Client: Which surface of my target, an MPN domain-containing protein, does this nanobody cover?

Target: MIALEEGHIDEIRQHGERDYPFECCGLMLGRFDGGRKNVVETYPISNAREEAAKRNRFLIRPEELMRGEKRAREQGLDVVGFYHSHPDDRAVPSQYDLEHAWPTYSYIVIAVEKGHAADLRSWQMESDRSRFNEEEITGGLLTPERNNHASHHHHTHAFATVRRRRI

Starting nanobody: QVQLVESGGGLVQAGGSLRLSCGASGTDLSGGPAGWYRQASGKQRELVASITSRGYAAYADSVKGRFTISRDNAKNTVYLQMNSLKPEDTAVYYCKALVQSGDTYDYYWGQGTQVTVSS

Consultant: It covers a helical face from target Pro62 to Glu69, the loop around Trp102, and strand residues Phe32 and Asp78. Numbering runs sequentially along each chain, without an antibody scheme. All structures and binding effects here are predicted, not measured.

Client: Binder Ala34 grazes target Trp102. Binder Tyr56 meets target Phe32, Thr104 and the Gly34 backbone, while binder Leu98 rests on the helix. How does A34V/Y56F/L98Y shift binding, if at all?

Consultant: Predicted binding shifts sharply downward, with no reliable pose. Losing the tyrosine hydroxyl or adding bulk could be responsible.

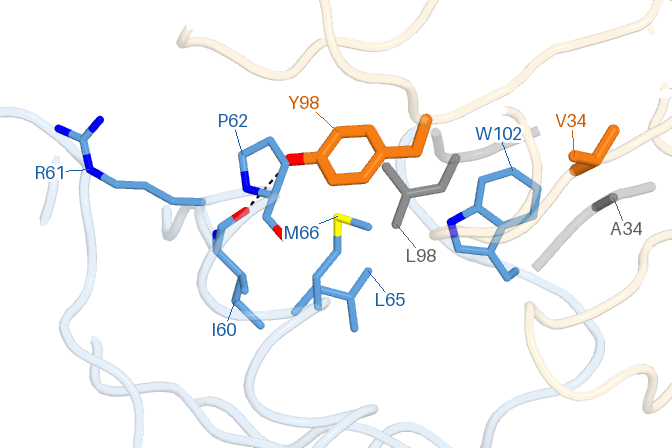
L98Y and A34V near target Leu65, Met66 and Trp102, with old side chains gray, new ones orange and target residues blue. Throughout, dashed lines are the polar contacts of just the one model drawn; only those that persist from model to model count as bonds in the text.

Client: Binder Tyr105 and Tyr107 share target Pro62, also reaching target Met66 and Trp102 respectively; binder Thr104 has no steady partner. Tell me if T104V/Y105R/Y107L compromises binding.

Consultant: Yes, severely, in the prediction. No convincing pose emerges, perhaps because both aromatic rings leave a largely nonpolar patch.

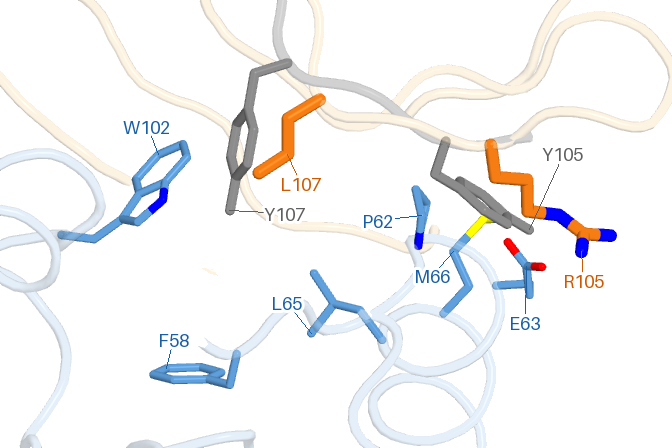
Y105R and Y107L beside target Pro62, Met66 and Trp102.

Client: Binder Ser50 touches target Trp102 and hydrogen-bonds to target Thr104; binder Thr52 leans on target Phe32. Would S50G/T52L bind weaker or stronger than the start?

Consultant: Weaker, by prediction, with its placement uncertain. Both swaps remove small hydroxyl-bearing side chains, which may suit this partly polar surface.

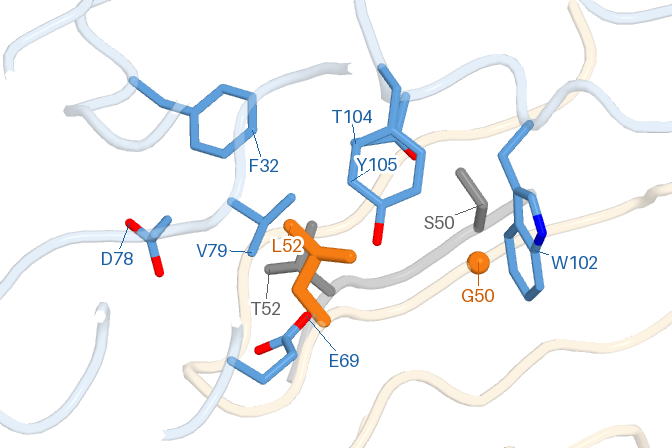
S50G/T52L with target Phe32, Asp78, Trp102 and Thr104.

Client: Binder Ser53 hydrogen-bonds to target Glu69, while binder Gly32 and Ala58 skim target Met66 and Thr104 respectively. Does G32Y/S53F/A58S leave binding intact?

Consultant: No, it greatly impairs modelled binding and leaves no dependable pose. Phenylalanine cannot supply serine's hydrogen bond, and either new ring might crowd the helix.

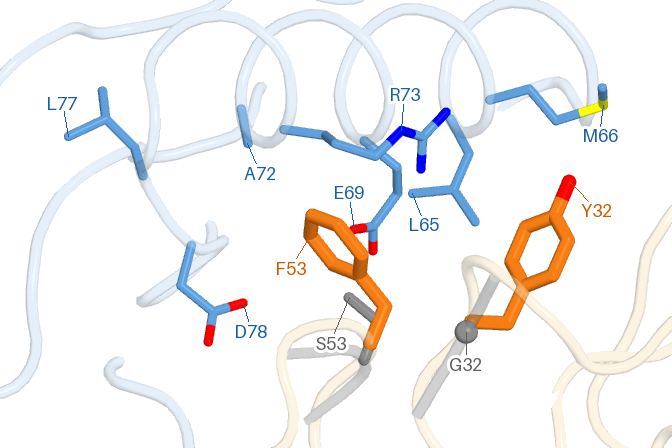
G32Y and S53F near target Met66, Glu69 and Arg73.

Client: Binder Pro33 and Tyr107 both touch target Trp102, and binder Ser53 has that same hydrogen bond. Label P33H/S53L/Y107E as gain, loss or neutral.

Consultant: A large predicted loss. The pose is unresolved, but polar replacements may make poor neighbours for the tryptophan's broad ring.

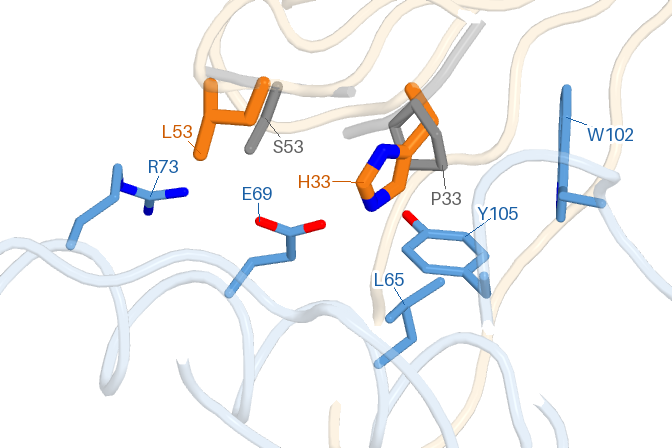
P33H and S53L laid onto the earlier pose, near target Glu69 and Trp102.

Client: Binder Asp106 brushes target Pro62, and binder Ser50 bonds to target Thr104. How does binding shift with S50T/D106Y?

Consultant: Downward, in the model, without a trustworthy pose. Threonine keeps a hydroxyl, so its extra methyl may fit badly, though the new tyrosine could equally be responsible.

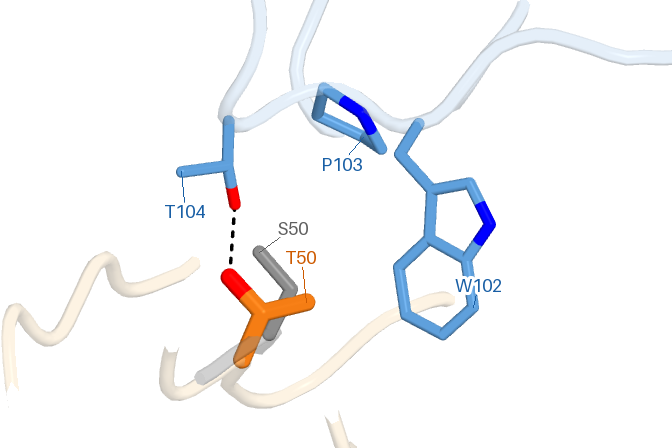
S50T beside target Trp102, Pro103 and Thr104.

Client: Binder Gly31 lightly touches target Met66, Glu69 and Arg73, binder Pro33 sits against target Trp102, and binder Thr104 lacks a partner. Does G31R/P33M/T104D compromise binding?

Consultant: It doesn't; it strengthens predicted binding, and this design becomes the current lead. Binder Arg31 lies against target Arg73 and makes a backbone hydrogen bond with it. Binder Met33 spans target Trp102, Thr104 and Tyr105, while binder Asp104 stays unengaged. Binder Leu47 picks up target Trp102, although binder Tyr56 lets go of target Gly34 and Thr104. Flexible methionine plausibly fills space that proline cannot reach, but no swap earns the credit alone.

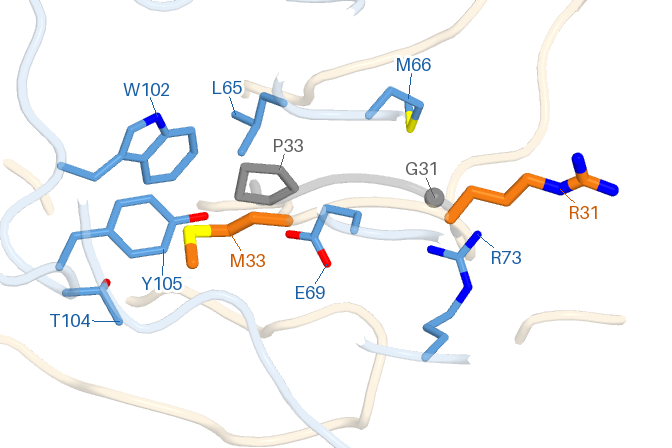
G31R and P33M with target Arg73, Trp102, Thr104 and Tyr105.

Client: Binder Tyr56 still rests on target Phe32, and binder Val99 grazes target Met66. Would Y56W/V99L bind weaker or stronger than the current lead?

Consultant: Much weaker, the prediction suggests, with no settled pose. Tryptophan may be too large beside target Phe32, though the leucine's effect cannot be separated.

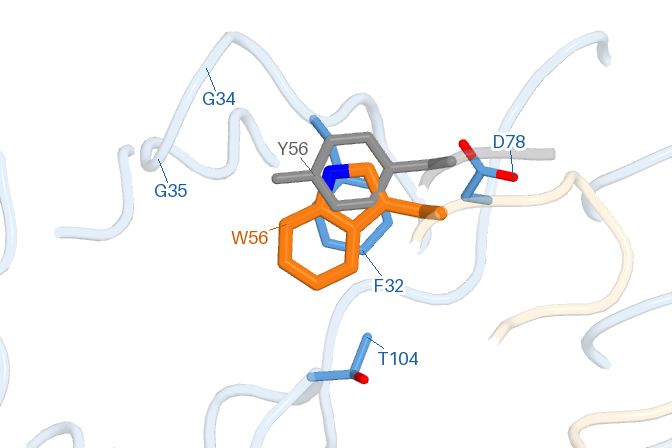
Y56W near target Phe32, Gly34 and Gly35.

Client: Binder Val99 has only that glancing contact, and binder Ser101 has no steady one. Does V99I/S101A leave binding intact?

Consultant: Yes, and it improves computed binding, so both swaps carry forward. Neither new residue holds the target steadily, so contacts don't explain the gain.

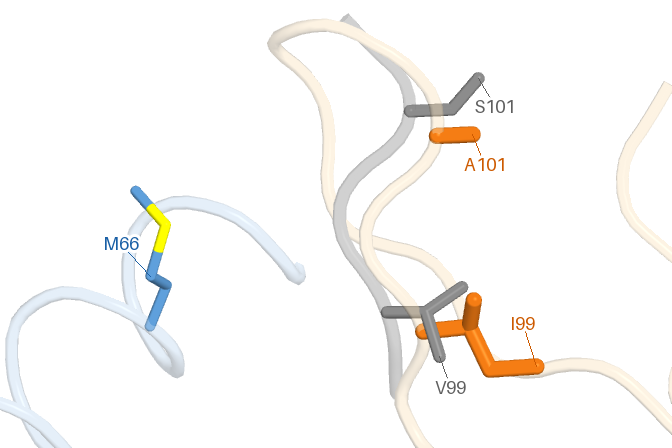
V99I/S101A with target Met66.

Client: In the current lead, binder Arg31 sits near the like-charged target Arg73, and binder Tyr107 touches target Leu65 and Trp102. Is R31K/Y107H a gain, a loss or neutral?

Consultant: A heavy predicted loss, with no credible placement. Lysine retains the charge repulsion, while the smaller, more polar histidine may cover the nonpolar patch less well.

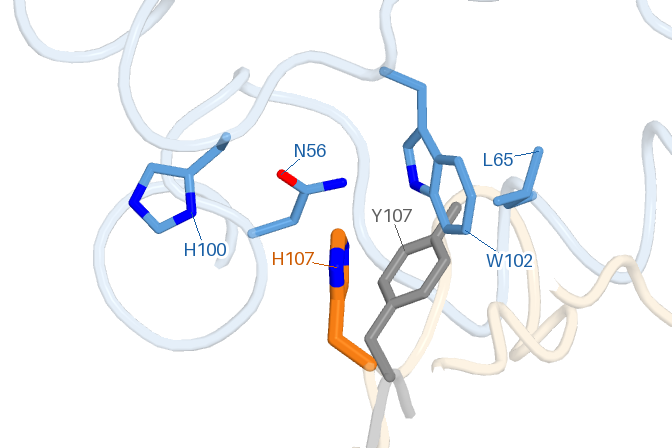
Y107H laid onto the earlier pose, beside target Leu65 and Trp102.

Client: Binder Thr52 now touches target Phe32 and Asp78, hydrogen-bonding to the latter. How does T52L alone shift binding?

Consultant: Steeply downward, as modelled. There is no reliable pose, but the likely cost is replacing a hydrogen-bond donor with a larger, greasy group beside a carboxylate.

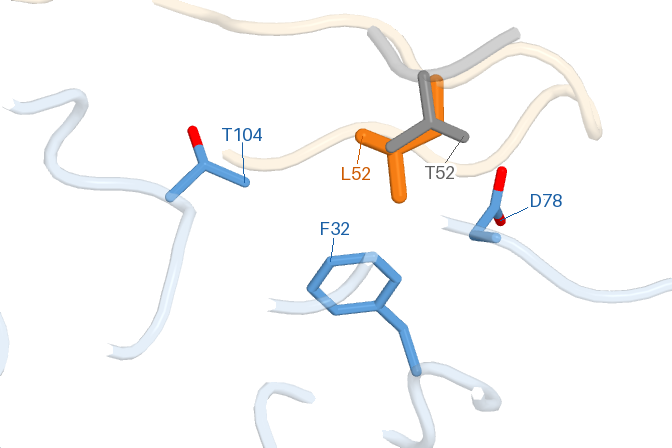
T52L laid onto the earlier pose, near target Phe32 and Asp78.

Client: Binder Ala57, in CDR2, makes no lasting target contact. Tell me if A57T compromises binding.

Consultant: It doesn't; predicted binding strengthens, and the swap joins the current lead. The threonine has no steady partner either. However, binder Ser53 trades its hydrogen bond from target Glu69 to Asp78, and binder Tyr56 bonds to the target Gly35 backbone. Binder Leu47 gains target Ser127, while binder Tyr107 loses target Leu65. The branched side chain may help indirectly by adjusting CDR2's shape.

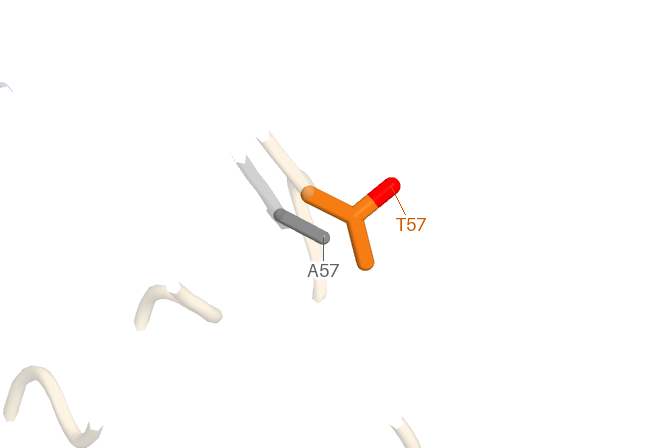
A57T, with no target residue close enough to draw.

Client: Binder Ala34 only just reaches target Trp102. Would A34M bind weaker or stronger than the current lead?

Consultant: Far weaker is the expectation, and the pose is undetermined. Together with the earlier valine-containing design, this suggests little room here, possibly within the nanobody's own fold.

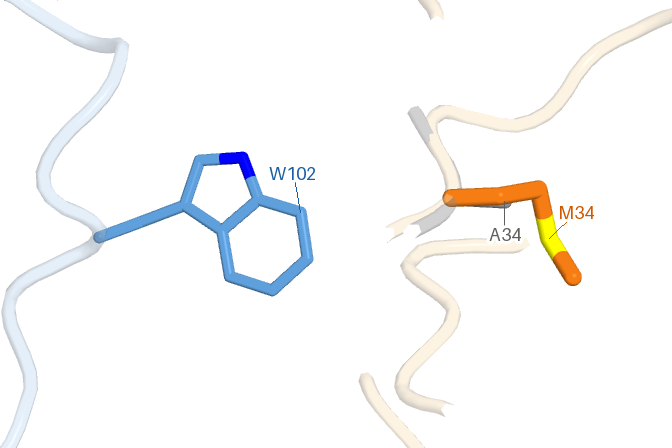
A34M laid onto the earlier pose, beside target Trp102.

Client: Binder Arg31 has its packing and backbone bond with target Arg73, and binder Gly35 skims target Trp102. Does R31Q/G35F leave binding intact?

Consultant: No, computed binding is badly impaired, with no clear pose. A ring replacing glycine could clash, or glutamine could give up arginine's packing.

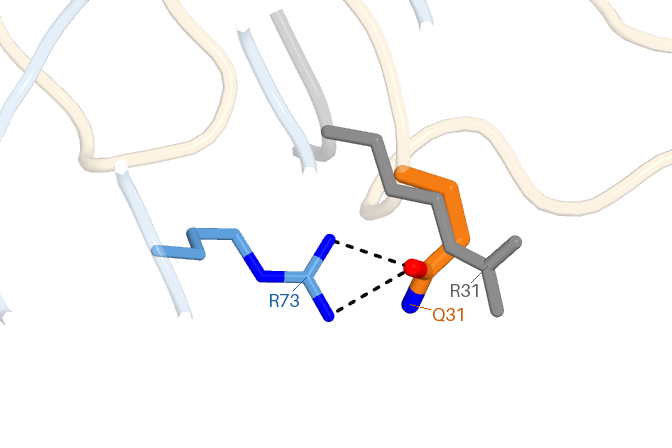
R31Q beside target Arg73.

Client: Binder Met33 nestles against target Trp102, Thr104 and Tyr105. How would you label M33Y: gain, loss or neutral?

Consultant: Loss, and a large one by prediction. No firm pose results; a rigid ring probably cannot follow the contour that a flexible chain can.

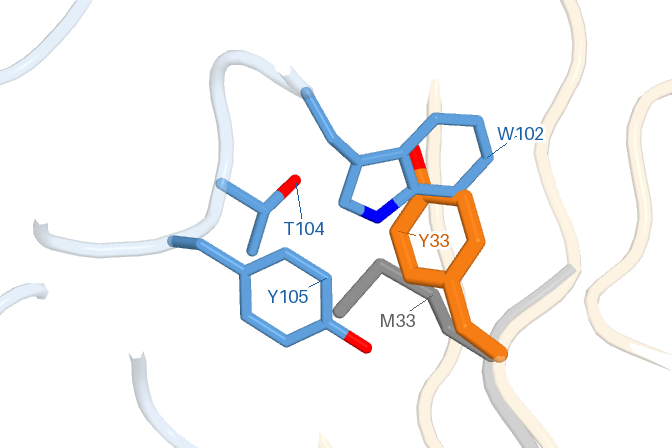
M33Y laid onto the earlier pose, near target Trp102, Thr104 and Tyr105.

Client: Binder Leu98 now lies against target Glu69, and binder Asp103 brushes target Pro62. Which way, if any, does L98Q/D103E move binding?

Consultant: Far downward in the prediction, and the pose moves. Binder Gln98 touches target Leu65 and hydrogen-bonds to target Trp102, binder Gln100 gains target Pro62, and binder Glu103 grazes target Arg61 and Pro62. Meanwhile, binder Arg31 loses target Arg73 entirely. The new contacts apparently fail to repay what the rearrangement costs.

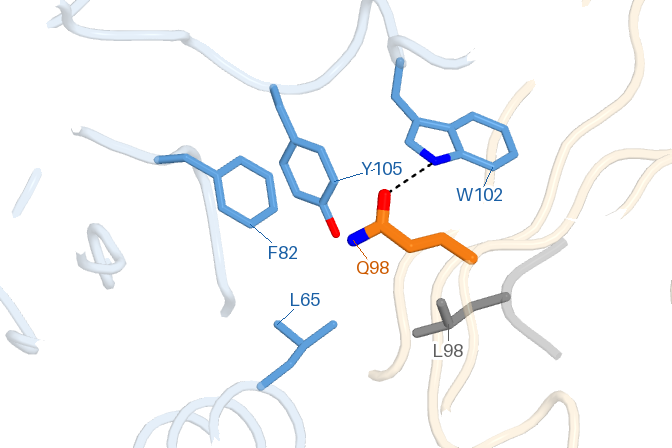
L98Q, with the old binder laid onto the new pose, near target Leu65 and Trp102.

Client: Which design comes out best overall?

Consultant: The one carrying G31R/P33M/A57T/V99I/S101A/T104D. Its predicted binding is far better than the start's, with moderate confidence in the modelled interface.

Final nanobody: QVQLVESGGGLVQAGGSLRLSCGASGTDLSRGMAGWYRQASGKQRELVASITSRGYTAYADSVKGRFTISRDNAKNTVYLQMNSLKPEDTAVYYCKALIQAGDDYDYYWGQGTQVTVSS

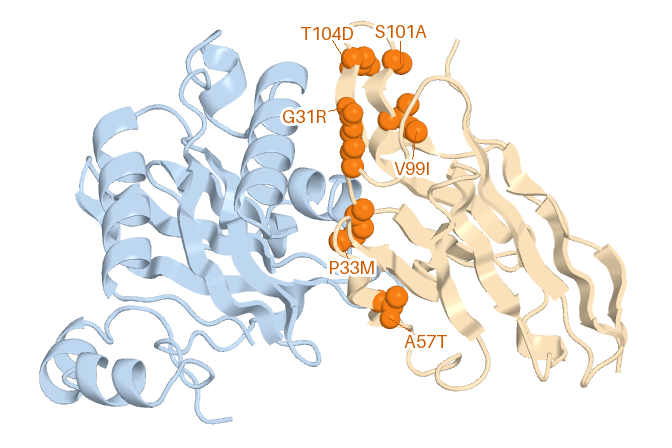
The whole final complex, with the target pale blue, the binder pale orange and side chains that differ from the start as orange spheres.

Client: So what does this target want from a binder?

Consultant: The predictions favor close packing around target Trp102, supplied by binder Met33, Tyr37 and Lys96, with a flexible nonpolar chain at position 33. Along the helix, they favor an aromatic binder Tyr105 over target Pro62, Leu65 and Met66, binder Leu98 against target Glu69, and binder Arg31 against target Arg73 despite the shared charge. Binder Tyr107 hydrogen-bonds to target Tyr105.

In CDR2, they favor small hydroxyl-bearing side chains: binder Ser50 for target Thr104, and binder Thr52 and Ser53 for target Asp78. Binder Arg54 lies along target Gly76 to Asp78, and binder Tyr56 covers target Phe32. Framework residues 45 to 47 meet the target loop from Ser127 to Arg129.

Modest swaps just outside the contacts, as at binder 57, 99 and 101, are worth exploring. The clearest things to avoid in the binder are tyrosine at 33, methionine at 34 and leucine at 52. Replacing its tyrosines at 56, 105 or 107 also looks unfavorable, though that evidence comes only from combined swaps.